Engineer: The target is a MoaD/ThiS family protein from the Bacteroidota/Chlorobiota group.

Target sequence: MHIRFFGQVADLTGVTDLTVDHVPNTEKLLENILKQFPVLEHCTFKLAVNRQIIDRECNLTPTCEVAFLPPFAGG

Starting binder: QSFKEKVEIFLKESYKVFEDLELTPANIRYLVNYFKGHLSNFSKKEIKLFVKVVKSEKLEGPFFNIIMEAVNQL

Predicted starting complex, target first:
């Protein structure tokens, strides 16, 4: 799987791109990412899976791309 | 850094976000709100300067339209 970080999320992680082993869903992905980048624990961000923003938990395929995007400023 | 330079840097970073998303109604709504949020911290003078810089960059198409929609909603 391929992970991309944008804006302030990339500033906090220090990387823009990351390749990780496949995980079955976004909940497990977030657990693993927070273990690797604890600085993100209190960071607000949006997720996009395969270039589409998601608003709920979703399943992940081995070939998917996940982007960590800046949140709406002010909401 | 000048205000123009800060705007140019912001536009470059924002274009990377724009480029990573499909142009669906939900993603366009995210992008409009992303720009509105950033611009809501600007004074009226700064908004005018921001629009001037955006137009000077000769941006056209969906990226430009999304920015100008956000400006129109302020």
């Amino acid at each position: 799987m391929h992970i991309r970080f944008f804006g302030q999320v990339a500033d906090l992680t220090g990387v823009t791109d990351l390749t990780v082993d496949h995980v079955p869903n976004t909940e497990k992905l977030l657990e693993n990412i927070l273990k690797q980048f604890p600085v993100l624990e209190h960071c607000t961000f949006k997720l996009a899976v395969n270039r589409q923003i998601i608003d709920r938990e979703c399943n992940l395929t081995p070939t998917c791309e996940v982007a960590f995007l800046p949140p709406f400023a002010g909401g | 850094q000048s205000f123009k330079e800060k705007v140019e840097i912001f536009l470059k970073e924002s274009y990377k976000v724009f480029e990573d998303l499909e142009l669906t109604p939900a993603n366009i709504r995210y992008l409009v709100n992303y720009f509105k949020g950033h611009l809501s911290n600007f004074s009226k003078k700064e908004i005018k300067l921001f629009v001037k810089v955006v137009k000077s960059e000769k941006l056209e198409g969906p990226f430009f339209n999304i920015i100008m929609e956000a400006v129109n909603q302020l």

Analyst: All structures and binding effects here are computed predictions, not experimental measurements.

Engineer: Is E22K an upgrade over the starting binder?

Analyst: Yes, it's a predicted upgrade and becomes the running best. Like Glu22, this loop lysine lies against target Arg51 and shares a backbone hydrogen bond with it. Binder Asp20 is no longer close to target Glu65, which may ease repulsion, but the contacts at position 22 don't explain the gain.

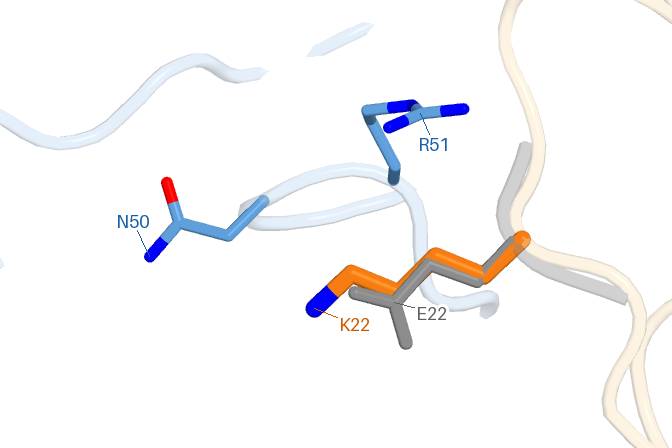
E22K beside target Asn50 and Arg51, with the old side chain gray, the new one orange and target residues blue. In every panel, a dashed line is a polar contact in that particular model; the text counts only contacts that most of the models share.

Engineer: Is N41K likely to harm binding?

Analyst: No, it's likely neutral, so Asn41 stays. Either side chain on the binder's second helix only grazes target Gly75.

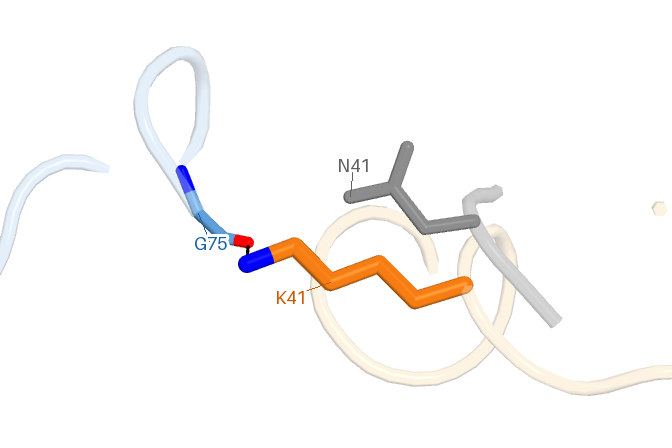
N41K near target Gly75.

Engineer: Would you expect A26E to help the binder engage the target?

Analyst: No, predicted engagement seems unaffected, and Ala26 stays. On the second helix, glutamate turns a glancing contact with target Gln52 into a hydrogen bond, which may only replace bonds to water.

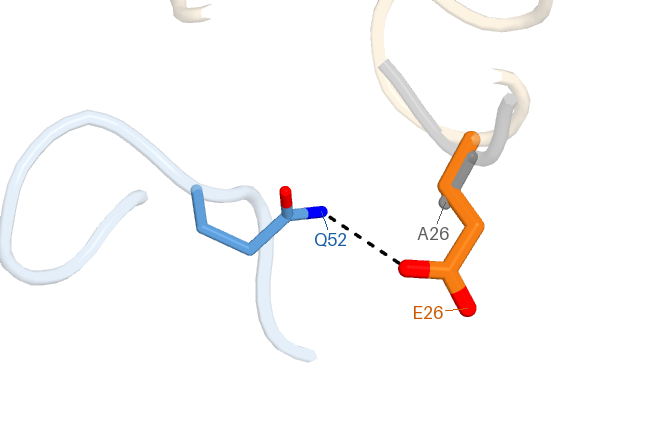
A26E near target Gln52.

Engineer: Is K16W an upgrade over the running best?

Analyst: No, it's a large predicted downgrade. Lys16, on the first helix, rests against target Phe6, whereas tryptophan hardly reaches it. Binder Asp20 also sits near target Glu65 again. Lysine's flexible chain probably fits against Phe6 better than a rigid double ring.

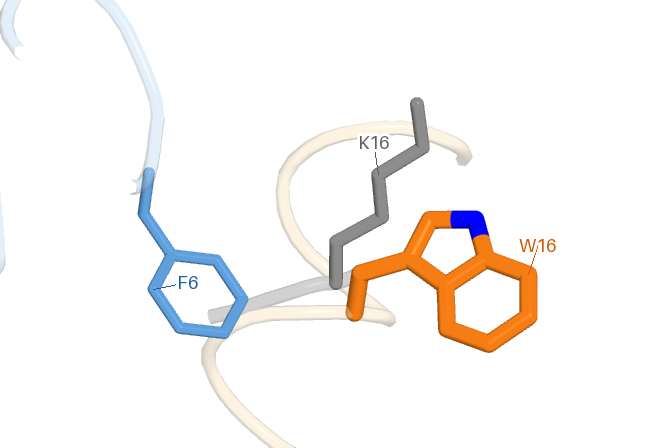
K16W beside target Phe6.

Engineer: Is L21D/N27M/N33W/Y34P likely to be harmful?

Analyst: Yes, likely very harmful, with no reliable binding arrangement predicted. Binder Leu21 normally nestles against target Arg51, Ile53 and Leu69, while Asn27 hydrogen-bonds to Gln52 and the backbone of Arg51 and Ile53. Binder Asn33 and Tyr34 cover target Phe72. Burying a charge, losing those bonds or putting proline in a helix could each hurt.

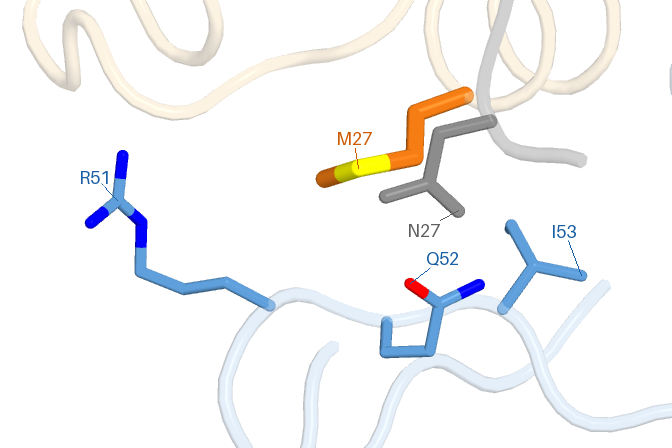
N27M laid onto the earlier design's pose, with target Arg51, Gln52 and Ile53.

Engineer: Should G37L help engagement?

Analyst: No, it should hinder it greatly. Gly37, on the second helix, skims target Phe72, Ala73 and Gly74. Leucine makes firmer contact with Phe72, so contacts alone don't explain the loss. Perhaps the target's tail needs the room glycine leaves.

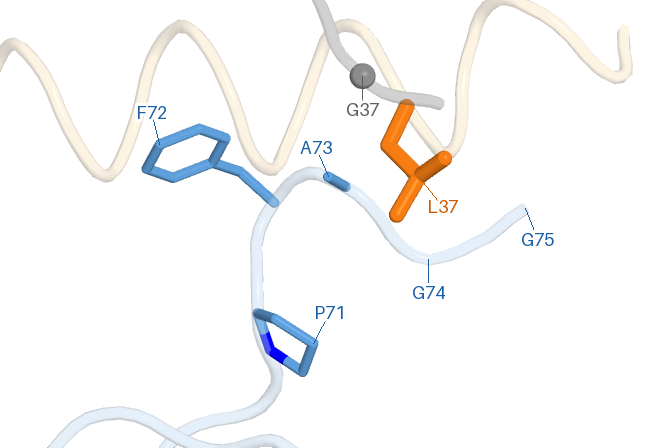
G37L beside the target's tail, Pro71 through Gly75.

Engineer: Does D20W/L21T/A26N/Y30V improve on the running best?

Analyst: No, it's a steep predicted downgrade, without a dependable pose. It removes binder Asp20's salt bridge to target Arg4 and shortens Leu21. It also loses the Tyr30 ring, which lies against target Lys46, Ile53, Leu69 and Phe72 and hydrogen-bonds to Pro70's backbone. No single mutation can be blamed.

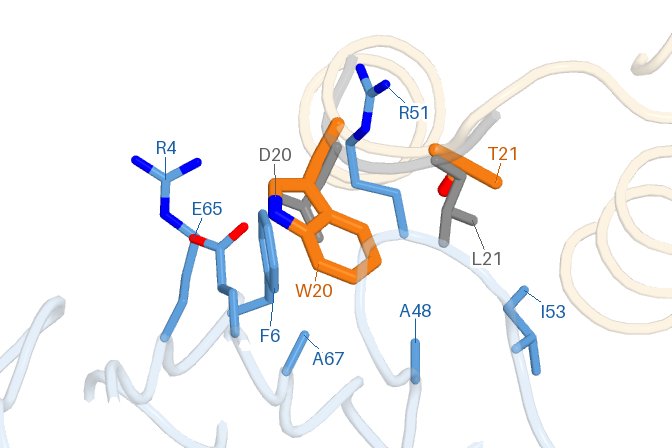
D20W/L21T with target residues including Arg4, Phe6, Arg51 and Ile53.

Engineer: Is L21Y likely to damage binding?

Analyst: Yes, likely severely: this mutation alone leaves no convincing modelled complex. The binder's loop leucine fits among target Arg51, Ile53 and Leu69, a space that may be too tight for tyrosine's ring and hydroxyl.

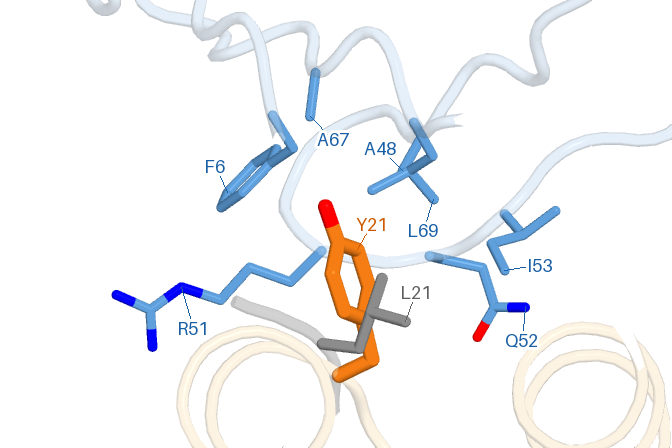
L21Y with target residues including Arg51, Ile53 and Leu69.

Engineer: Would you expect V17I/L21S/N27V/N41Q to help?

Analyst: No, it should badly hinder engagement, and its placement is uncertain. Binder Val17 normally touches target Phe6, and Asn41 is peripheral. Serine gives up Leu21's nonpolar bulk, and valine cannot make Asn27's side-chain hydrogen bonds. Those are plausible causes, though this candidate doesn't separate them.

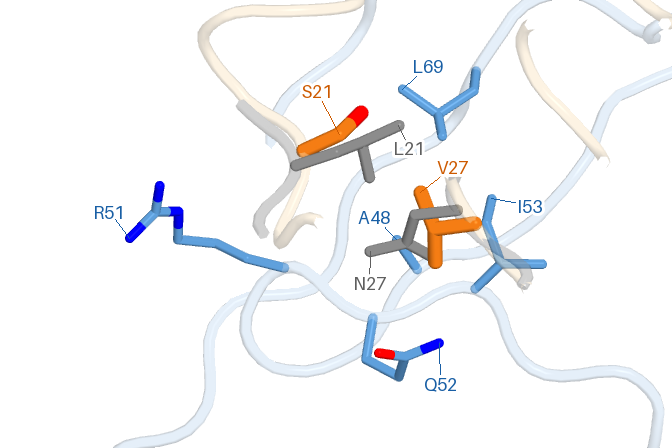
L21S/N27V laid onto the earlier design's pose, with target residues including Arg51, Gln52, Ile53 and Leu69.

Engineer: Is K22R an upgrade?

Analyst: No, it's predicted to be a sideways move, so Lys22 stays. Arginine keeps the positive charge, the packing against target Arg51 and the backbone hydrogen bond, which needs no particular side chain.

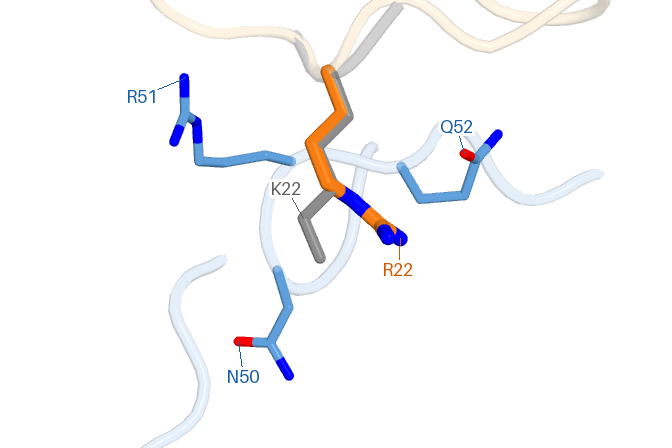
K22R beside target Asn50, Arg51 and Gln52.

Engineer: Is D20E likely to be harmful?

Analyst: No, it's likely beneficial, and it joins E22K in the running best. This first-helix residue keeps its salt bridge to target Arg4, its contact with Phe6 and its backbone hydrogen bond to Arg51. The extra methylene lets it reach target Ala67, which may outweigh approaching the negative Glu65.

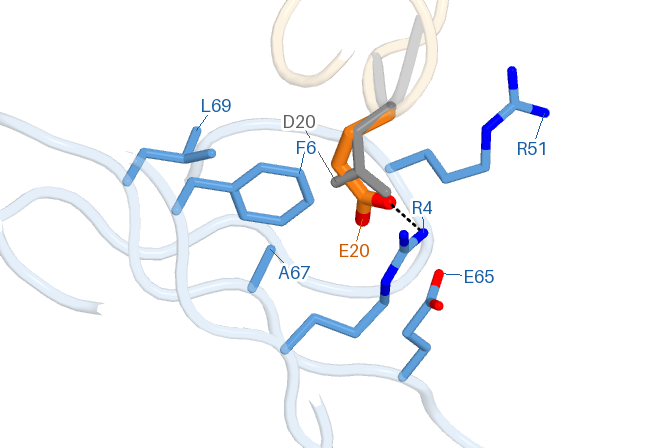
D20E with target residues including Arg4, Phe6, Glu65 and Ala67.

Engineer: Would A26E help engagement now that Glu20 is present?

Analyst: No, the prediction is about the same, so it isn't kept. Glutamate again hydrogen-bonds to target Gln52, and binder Asn27 gains contact with target Ile53. Sitting near the negative target Asp55 may offset that.

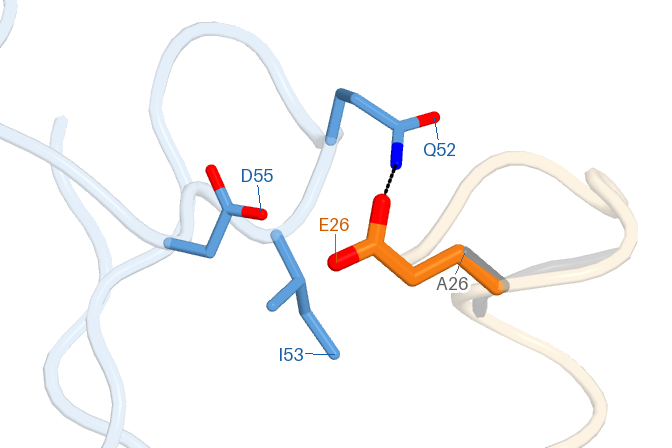
A26E near target Gln52, Ile53 and Asp55.

Engineer: Is K16R/E19D/N33E/Y34K an upgrade?

Analyst: No, it's a major predicted downgrade, with no trustworthy pose. It alters binder Lys16 at target Phe6 and Glu19 at the rim. It also puts charges where binder Asn33 meets target Phe72 and Tyr34 meets Pro70 and Ala73. That nonpolar stretch may tolerate charge poorly, but the mutations' effects are entangled.

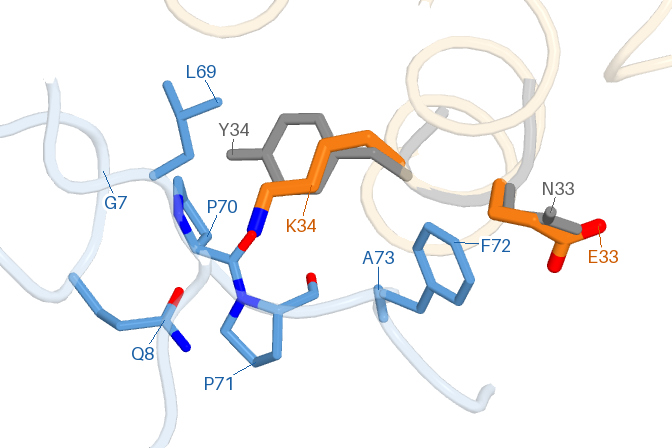
N33E/Y34K laid onto the earlier design's pose, with target residues including Pro70, Phe72 and Ala73.

Engineer: Is V17L/A26E/H38L/N41K likely to hurt binding?

Analyst: No, it's likely beneficial, and all four enter the running best. Binder Leu17 keeps valine's contact with target Phe6, and Leu38 settles against target Ala73, which histidine only brushed. Binder Glu26 and Asn27 now rest on target Ile53, though Glu26 is near Asp55. Binder Lys41 just skims target Gly74 and Gly75. A26E and N41K looked neutral alone in earlier candidates, so better nonpolar packing by the leucines is plausible, but neither is tested separately.

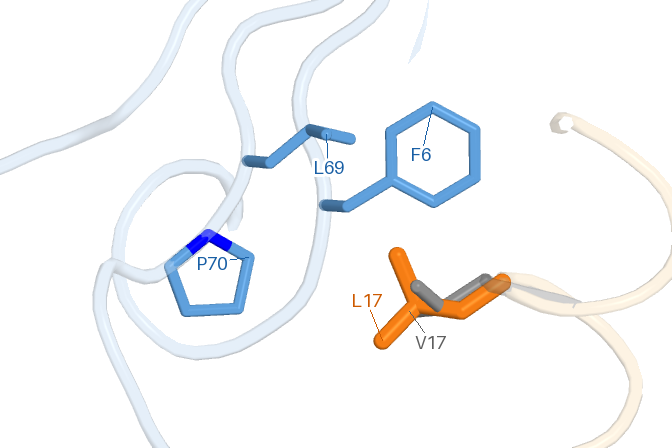
V17L with target Phe6, Leu69 and Pro70.

Engineer: Would you expect K16S/L17P/K22I/E26L to help?

Analyst: No, it should hinder engagement sharply, leaving no credible docking. Binder Lys16 and Leu17 both lean on target Phe6; serine is much shorter, and proline may break the first helix. The binder residues touching target Arg51 and Ile53 change too, so the cause remains open.

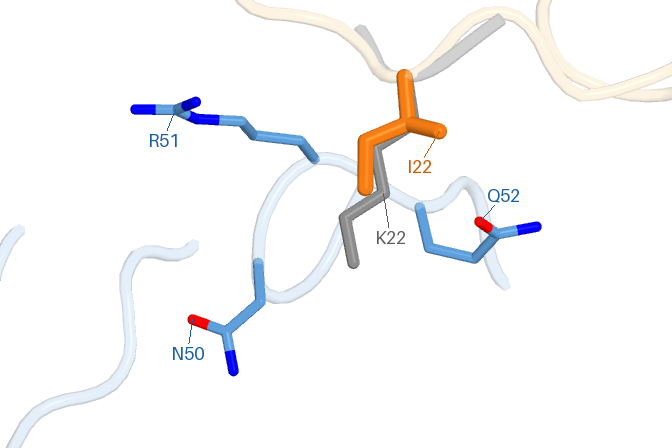
K22I beside target Asn50, Arg51 and Gln52.

Engineer: Is E19D an upgrade?

Analyst: No, it's a sideways move in the predictions, and Glu19 stays. Both acids on the first helix have only marginal contact with target Arg51, so length probably matters little.

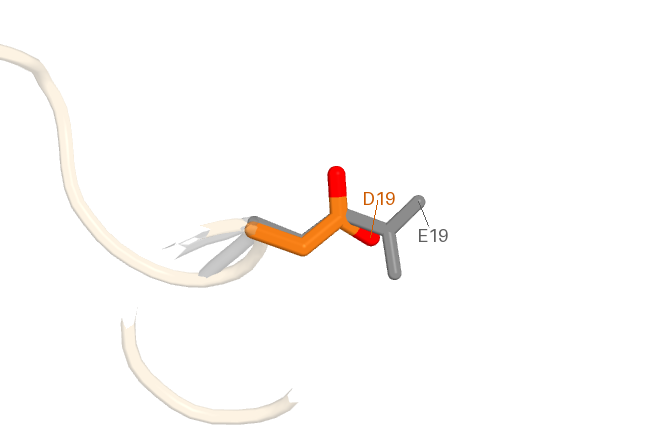
E19D, with no target residue close enough to be drawn.

Engineer: Which design is best overall?

Analyst: The one carrying V17L/D20E/E22K/A26E/H38L/N41K. It has a confidently modelled interface and is predicted to bind far better than the start.

Final binder: QSFKEKVEIFLKESYKLFEELKLTPENIRYLVNYFKGLLSKFSKKEIKLFVKVVKSEKLEGPFFNIIMEAVNQL

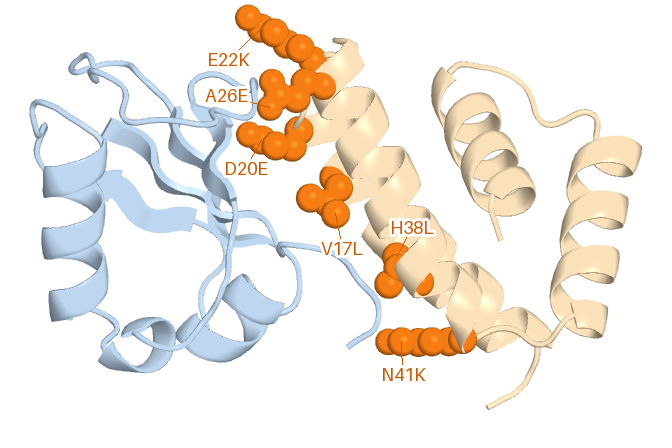
The whole final complex, target pale blue and binder pale orange, with side chains that differ from the start as orange spheres.

Engineer: What does this target want from a binder?

Analyst: The predictions favor Lys16 and Leu17 against target Phe6, with a long acid, Glu20, reaching target Arg4 and Ala67. In the binder's loop, they favor leucine at 21, among target Arg51, Ile53 and Leu69, and lysine or arginine at 22.

On the second helix, the best model uses Asn27 to hydrogen-bond with the target's Arg51–Ile53 segment, and Tyr30, Tyr34 and Leu38 to cover the largely nonpolar surface from Ile53 and Leu69 to Ala73. These roles rest on modelled contacts and combined mutations. Binder positions 19, 26 and 41 tolerate the single swaps tried.

The predictions argue against tryptophan at 16, tyrosine at 21 and leucine in place of Gly37, and less directly against helix prolines or replacing several core contacts together. They favor a close fit over added bulk.